An antibody Fv against a Rhizobium DUF982 protein, round by round

The starting design was an antibody Fv that sat across helices and neighbouring loops of a DUF982 domain-containing protein from Rhizobium. Its heavy chain (HC) did most of the touching, with some help from the light chain (LC). Every structure and every effect on binding described here was computed, not measured in an experiment.

Target sequence: MFSTGDWTFGLEIWLPGIPNPIDIRGTDEASALLAEKWPVTFGSAFERALSTCAAVLDGTMPPDSAKRALIDAAEAVGIPWMDRVYHVPSRSDVAARSSSINYSH

Starting design: VH: QVQLVQSGAEVKKPGASVKVSCKAFGYTFTDNGMHWVRQAPGQGLEWVGWINIEYGETNYAQKFQGRVTMTRDTSISTAYMELSRLRSDDTAVYYCARGDYSDTYADIWGQGTMVTVSS VL: DIQMTQSPSSVSASVGDRVTIACRASESVINLLNWYQQRPGKAPQLLIYAVSYLGSGVPSRFSGSGSGTDFTLTINSLQPEDFATYYCQQGLFLPSTFGGGTKLEIK

In silico complex, binder last:
């Protein structure tokens, strides 16, 4: 059984019509986002993300698999995302993080 | 080359069934869903349904519910649409169309299969 | 089900003209609005996806705009090969739905 802990890095996701990003720290939050707020309720990437989240929550896949699947679902419908750091930043961590923002489709 | 190749034209009598095939080339068949769209002569496009190729789940337009079955065989990269209890107003060209990764639009279309239903 | 209303149902224009085609959804489809071109006797082809992104190989004289419920396809400098029927389609909800089509004829 795999851990149900948070992802190595969380995500910020900008859903259509919502001006502030949504923070996603782990698979439970990803599953809820897909089920409750995702702009589509069908499609190959969407359903692969739900299936992967379910497998992670059942302990049959590693937690970062769900993060990958959520990113793929976001990119499939053009939803911007960015990695989010949850550690207490050091001076060098802050500098590194400010340069690592990703926007992809 | 990415393409979808459909089976040939069919002539059927009312009450019969038809099964149209759609073979995919040039991409990983399970990455994308498949839409089915029809067009009666001189008319617009009408969505018939969609199948998730990876998982096999389907969604059909309500007017076809109970008469249409969409399946696929991933070992030969082929999608199928079967329409039963045919009526004359089912006469149309039937297209398969590959969804993008979200299946919210169709980027590659088959050449179409004419199905004619007449007495 | 989402109703998609296109206007006009047909249009006649000359080579070089600018043509606009409207599409209205009965409720918001956000940006999941697509356009297809169908030449006579041929299968439809993707023209524009997600409102404004050109499909592969589509000339830049085609453009799309709009959001929510009101969308427009524009052809700048109409060419003879643009003689076709154009369909909008919403991809947000199943069943997916198409507009009734706009037939573009060259004068």
């Amino acid at each position: 059984m795999f851990s149900t802990g948070d992802w190595t890095f969380g995500l910020e996701i900008w859903l259509p019509g919502i001006p502030n990003p949504i923070d996603i720290r782990g698979t439970d939050e990803a599953s809820a986002l897909l089920a409750e707020k995702w702009p589509v309720t069908f499609g190959s990437a969407f359903e692969r993300a739900l299936s992967t989240c379910a497998a992670v929550l059942d302990g049959t896949m590693p937690p970062d698999s769900a993060k990958r699947a959520l990113i793929d679902a976001a990119e499939a419908v053009g939803i911007p995302w960015m990695d989010r750091v949850y550690h207490v930043p050091s001076r060098s961590d802050v500098a590194a993080r400010s340069s690592s923002i990703n926007y992809s489709h | 080359q990415v393409q979808l190749v459909q089976s040939g034209a069919e002539v059927k009598k009312p009450g019969a069934s038809v099964k149209v095939s759609c073979k995919a080339f040039g991409y990983t068949f399970t990455d994308n869903g498949m839409h089915w769209v029809r067009q009666a002569p001189g008319q617009g496009l009408e969505w018939v349904g969609w199948i998730n190729i990876e998982y096999g789940e389907t969604n059909y337009a309500q007017k076809f519910q109970g008469r249409v079955t969409m399946t696929r065989d991933t070992s030969i990269s082929t999608a199928y649409m079967e329409l039963s209890r045919l009526r004359s107003d089912d006469t149309a060209v039937y297209y398969c169309a590959r969804g993008d990764y979200s299946d919210t639009y169709a980027d590659i279309w088959g050449q179409g299969t004419m199905v004619t239903v007449s007495s | 089900d989402i109703q998609m209303t296109q206007s006009p149902s047909s249009v006649s224009a000359s080579v070089g003209d600018r043509v606009t085609i409207a599409c209205r959804a009965s409720e918001s489809v956000i940006n999941l609005l697509n356009w297809y071109q169908q030449r006579p006797g041929k299968a439809p082809q993707l023209l524009i996806y997600a409102v404004s992104y050109l499909g592969s190989g589509v000339p830049s004289r085609f453009s799309g705009s709009g959001s929510g419920t009101d969308f427009t396809l524009t052809i700048n400098s109409l060419q003879p090969e643009d003689f076709a029927t154009y369909y909008c389609q919403q991809g947000l909800f199943l069943p997916s739905t198409f507009g009734g089509g706009t037939k573009l004829e060259i004068k």

Residues are numbered sequentially along each chain, not by an antibody scheme, and those marked HC or LC belong to the binder.

In CDR-H1, HC Thr30 and Gly33 made backbone hydrogen bonds to target Arg48 and Ser44, respectively. CDR-H2 gathered around target Glu47 and Arg48, while CDR-H3 reached target Gly43, Ser44, Ala45 and Ala76. Alongside them, LC Ile30, Leu92 and Leu94 rested on target Pro16, Pro39 and Phe42, in that order.

Round 1 tried HC p.Tyr101Lys in CDR-H3, and predicted affinity increased. Tyrosine and lysine made the same backbone-to-backbone hydrogen bond with target Ala45, so the contacts did not explain why a flexible, charged side chain did better than an aromatic one. This variant became the current lead.

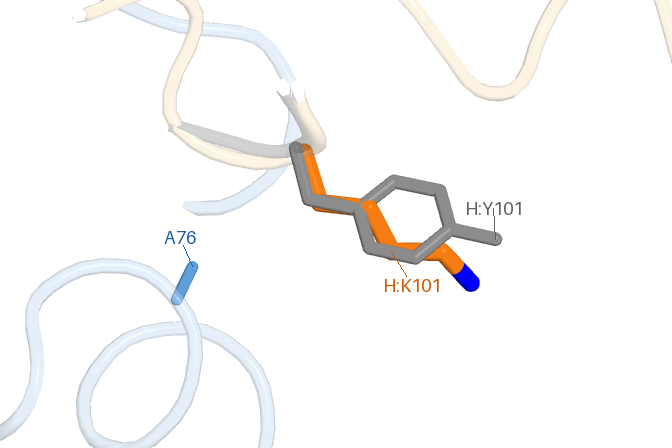
HC p.Tyr101Lys near target Ala76, with the old side chain in gray, the new one in orange and the target in blue. In every panel, a dashed line is a polar contact in that particular model; the text counts only contacts that most of the models share.

Round 2 paired HC p.Tyr55Ser with LC p.Ser96Phe, and predicted binding was far weaker. In CDR-H2, HC Tyr55 had lain against target Glu47, Arg48 and Ser51 and hydrogen-bonded to that serine, while LC Ser96 in CDR-L3 had no consistent contact. The variant could not be placed reliably on the target. Losing the broad tyrosine ring was a plausible cause, though the bulky new phenylalanine may also have contributed.

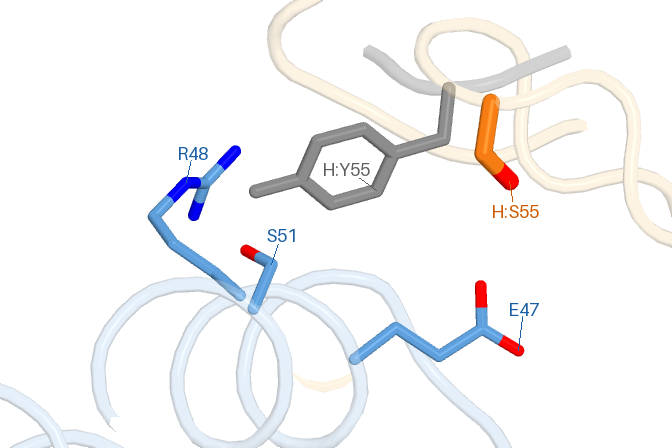
HC p.Tyr55Ser beside target Glu47, Arg48 and Ser51.

With LC p.Tyr53Lys and LC p.Ser96Leu, round 3 came out ahead in the prediction. LC position 53, in CDR-L2, made no lasting contact before or after, whereas the new LC Leu96 just grazed target Phe42. Elsewhere, HC Thr104 settled against that same ring, and LC Ile30 regained its starting contact with target Pro16. A more hydrophobic setting for the phenylalanine may have helped, but neither mutation was tested alone. Both were carried forward.

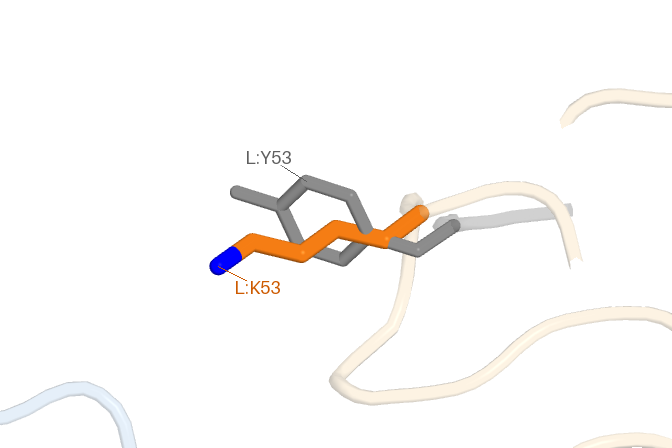
LC p.Tyr53Lys, with no target residue close enough to be drawn.

In round 4, HC p.Thr30Gln and HC p.Ser102Met left predicted affinity much lower. HC Gln30 only brushed target Arg48, without the earlier backbone hydrogen bond. HC Ser102 had sat against target Ala76 and hydrogen-bonded to its backbone. Methionine gave up that bond and spread across target Val40, Ala45, Phe46, Ala73, Ala76 and Val77, while HC Thr104 also reached target Val40. The extra hydrophobic contact apparently could not make up for the lost polar interactions.

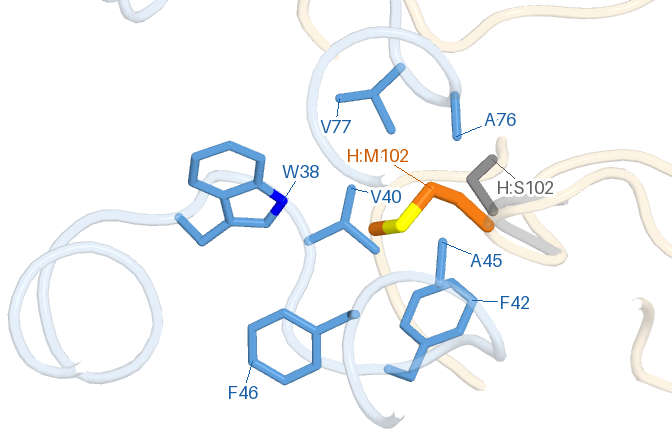
HC p.Ser102Met among target Trp38, Val40, Phe42, Ala45, Phe46, Ala76 and Val77.

Round 5 tested HC p.Asp103Ser alone, and predicted affinity decreased sharply. This CDR-H3 aspartate had nestled against target Gly43 and hydrogen-bonded to both the backbone and the side chain of target Ser44. With serine, no dependable binding arrangement emerged. A carboxylate is well suited to accepting such bonds, and a short, neutral hydroxyl probably could not stand in for it.

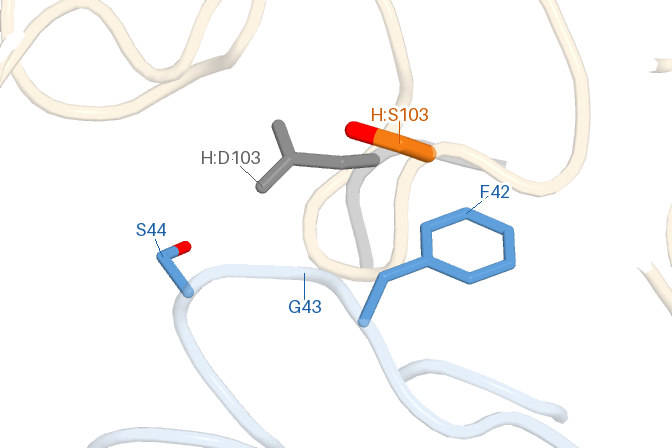
HC p.Asp103Ser next to target Phe42, Gly43 and Ser44.

HC p.Gly33Phe and HC p.Ser102Lys came together in round 6, which fell far behind in the prediction. HC Gly33 had bonded through its backbone to target Ser44, and HC Ser102 to the backbone of target Ala76. The variant's position was too uncertain to assign new contacts. Both mutations put large side chains where small residues had approached the target closely, so crowding at either site was a reasonable guess.

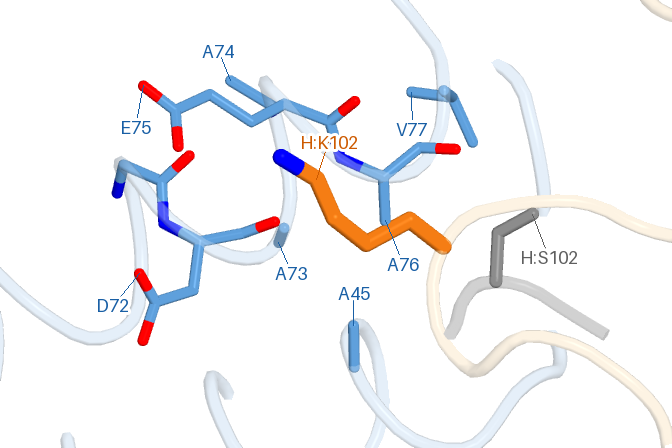
HC p.Ser102Lys laid onto the earlier design's pose, near target Ala45 and the stretch from Ile71 to Val77.

Round 7 combined HC p.Glu54Asp with the reversion HC p.Lys101Tyr, and predicted binding was weaker. The shorter acid in CDR-H2 kept the salt bridge to target Arg48, and the tyrosine kept the backbone bond to target Ala45. HC Asp31, however, lost its own salt bridge to that arginine, while HC Thr104 gained contact with target Val40. The result agreed with the preference for lysine in round 1, leaving the effect of the shorter acid unresolved.

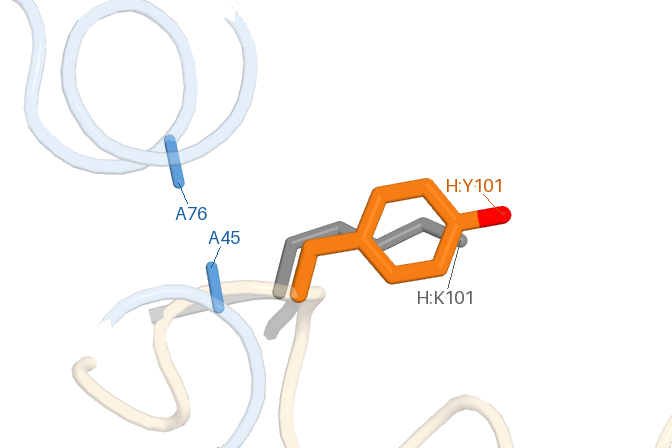
HC p.Lys101Tyr with target Ala45 and Ala76.

For HC p.Asn32Leu in round 8, predicted affinity was lower. Old and new residues alike only skimmed target Ser44, but contacts changed around them. HC Thr30 lost its backbone bond to target Arg48, HC Asp31 traded its salt bridge with that arginine for a backbone bond, and HC Ser102 lost its bond to target Ala76. HC Trp50 gained contact with target Glu47. The asparagine may have mattered mainly by holding CDR-H1 and its neighbours in shape.

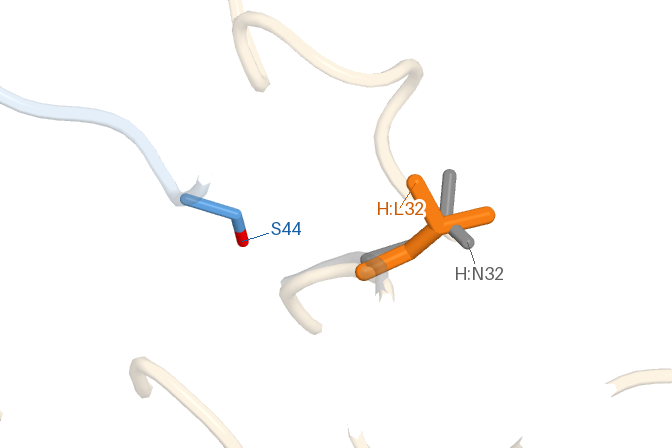
HC p.Asn32Leu close to target Ser44.

Round 9 introduced HC p.Glu57Asn and LC p.Phe93Thr, and predicted binding was stronger. HC Glu57 in CDR-H2 had held a negative charge close to target Glu47, and the neutral asparagine hydrogen-bonded to it instead. In CDR-L3, LC position 93 touched target Phe42 only lightly either way. Replacing repulsion with a hydrogen bond was the likelier explanation, although it was not isolated. The gain came despite the loss of the salt bridge between HC Asp31 and target Arg48, and both mutations joined the current lead.

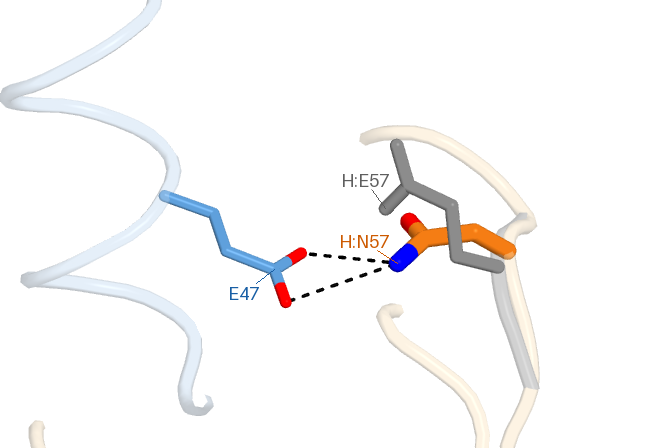
HC p.Glu57Asn beside target Glu47.

Round 10 put HC p.Asp100Leu and HC p.Thr104Leu into CDR-H3, and predicted affinity decreased greatly. HC position 100 lost its faint contact with target Ala76. HC Leu104 covered target Val40 and Val77 in addition to Phe42, but HC Lys101 lost its backbone bond to target Ala45, and HC Ser102 lost both its bond and its packing with target Ala76. The leucines may have shifted the loop away from its polar anchors.

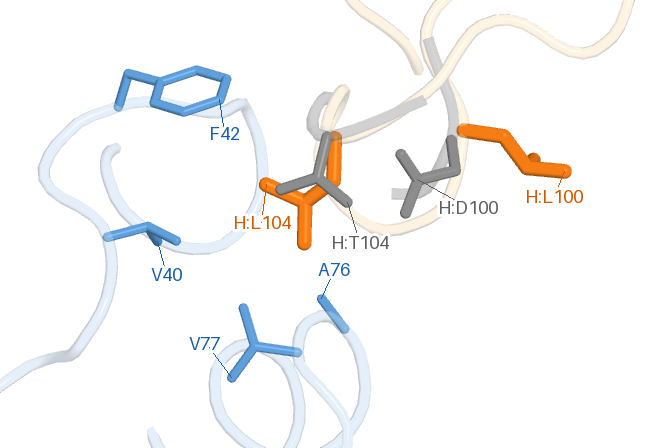
HC p.Thr104Leu and HC p.Asp100Leu with target Val40, Phe42, Ala76 and Val77.

The single mutation of round 11, HC p.Asp103Glu, came out far behind in the prediction. Glutamate still lay against target Gly43 and kept the hydrogen bonds to target Ser44, now packing there too, but HC Thr30 lost its backbone bond to target Arg48. The longer side chain perhaps forced a shift in the surrounding fit. Together with round 5, this suggested that both the carboxylate and its reach mattered.

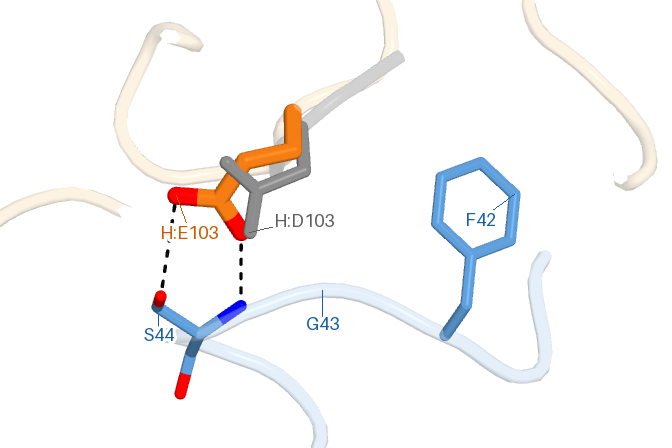
HC p.Asp103Glu alongside target Phe42, Gly43 and Ser44.

After HC p.Tyr55Asp and LC p.Leu96Ile in round 12, predicted binding was much weaker. The tyrosine's packing on target Glu47, Arg48 and Ser51 gave way to a negative charge near that glutamate, and HC Thr30 again lost its bond to the arginine. LC Ile96 sat more fully against target Phe42 than leucine had. Lost aromatic surface and new repulsion seemed the likelier culprits, though the isoleucine could not be cleared.

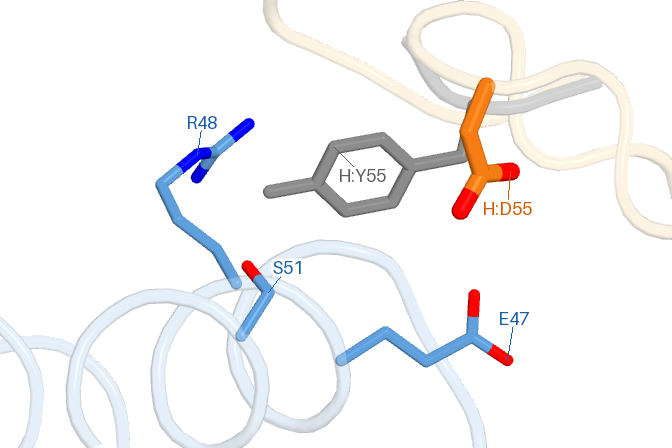
HC p.Tyr55Asp near target Glu47, Arg48 and Ser51.

Round 13 tried HC p.Thr104Asn with LC p.Leu96Phe, giving far lower predicted affinity. HC Thr104 had rested on target Phe42, whereas asparagine made only glancing contact with target Val40, Phe42, Ala76 and Val77. LC Phe96 pressed against the target ring that leucine had grazed. A polar amide may have suited this hydrophobic patch poorly, or the phenylalanine, also present in round 2, may have been too large.

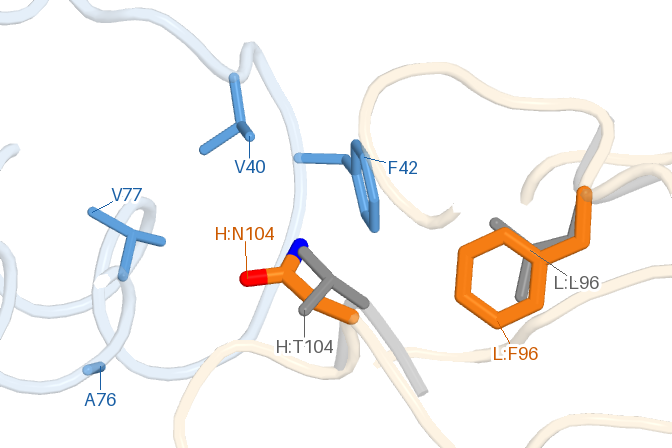
HC p.Thr104Asn and LC p.Leu96Phe among target Val40, Phe42, Ala76 and Val77.

LC p.Thr93Ser, in round 14, left predicted affinity essentially unchanged. Both residues made only marginal contact with target Phe42, suggesting that the threonine's methyl group added little. The current lead kept its threonine.

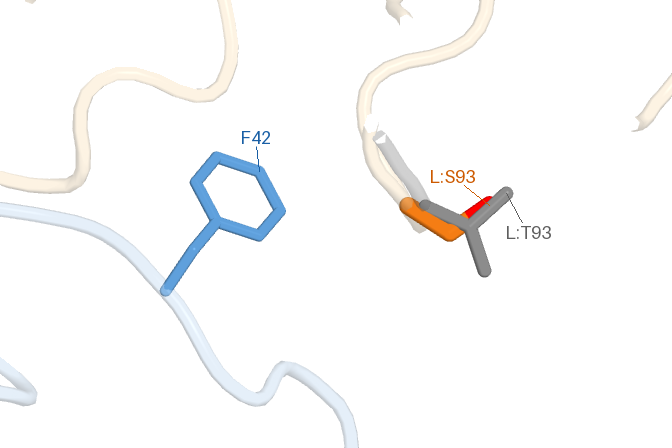
LC p.Thr93Ser next to target Phe42.

Round 15 combined LC p.Gly91His with LC p.Thr93Phe, and predicted binding was far weaker. In CDR-L3, LC Gly91 had lightly touched target Val40 and Phe42, and LC Thr93 the latter. The variant found no convincing placement. Because earlier leads had docked with LC Phe93, suspicion fell more on the histidine, which may not have fitted where glycine had been.

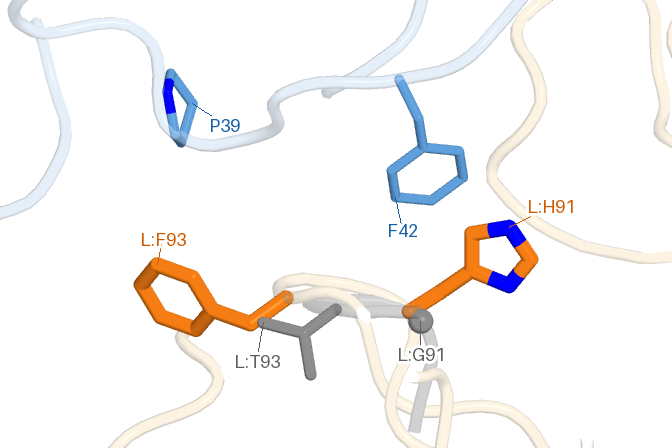
LC p.Gly91His and LC p.Thr93Phe with target Pro39 and Phe42.

The best design overall was the one from round 9, which came out far ahead of the start in the prediction and had a confidently modelled interface. It carried HC p.Glu57Asn and p.Tyr101Lys, together with LC p.Tyr53Lys, p.Phe93Thr and p.Ser96Leu.

Final design: VH: QVQLVQSGAEVKKPGASVKVSCKAFGYTFTDNGMHWVRQAPGQGLEWVGWINIEYGNTNYAQKFQGRVTMTRDTSISTAYMELSRLRSDDTAVYYCARGDKSDTYADIWGQGTMVTVSS VL: DIQMTQSPSSVSASVGDRVTIACRASESVINLLNWYQQRPGKAPQLLIYAVSKLGSGVPSRFSGSGSGTDFTLTINSLQPEDFATYYCQQGLTLPLTFGGGTKLEIK

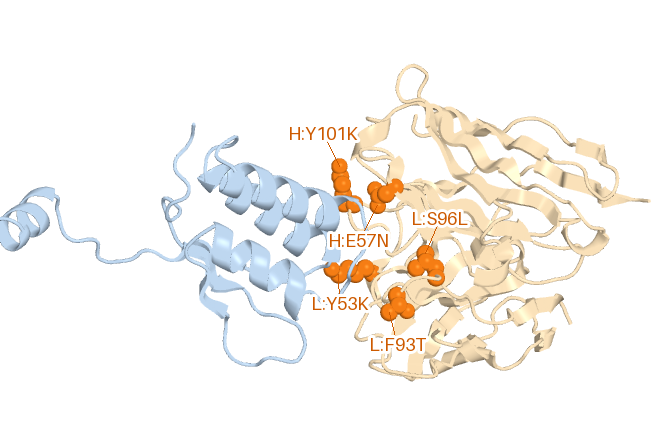
The whole final complex, with the target in pale blue, the binder in pale orange and the side chains that differ from the start as orange spheres.

Against this target, the predictions favored a close polar fit along the stretch from Gly43 to Ser51. HC Asp103 anchored target Ser44, and neither serine nor glutamate could replace it. Around target Glu47 and Arg48, the favored set was neutral amides at HC 52 and 57, an acid at HC 54, and aromatic rings at HC 50 and 55. Backbone bonds from HC Thr30, Gly33 and Lys101, plus the small hydroxyl of HC Ser102 at target Ala76, completed the network.

On the hydrophobic side, the predictions favored moderately sized side chains: HC Thr104 and LC Leu94 on target Phe42, LC Leu96 nearby, and LC Ile30 on target Pro16. Threonine and serine did about equally well at LC 93. Mostly on the evidence of paired mutations, the things to avoid were negative charge beside target Glu47, bulk at HC 33, HC 102 or LC 91, and extra hydrophobic contact bought at the cost of existing hydrogen bonds.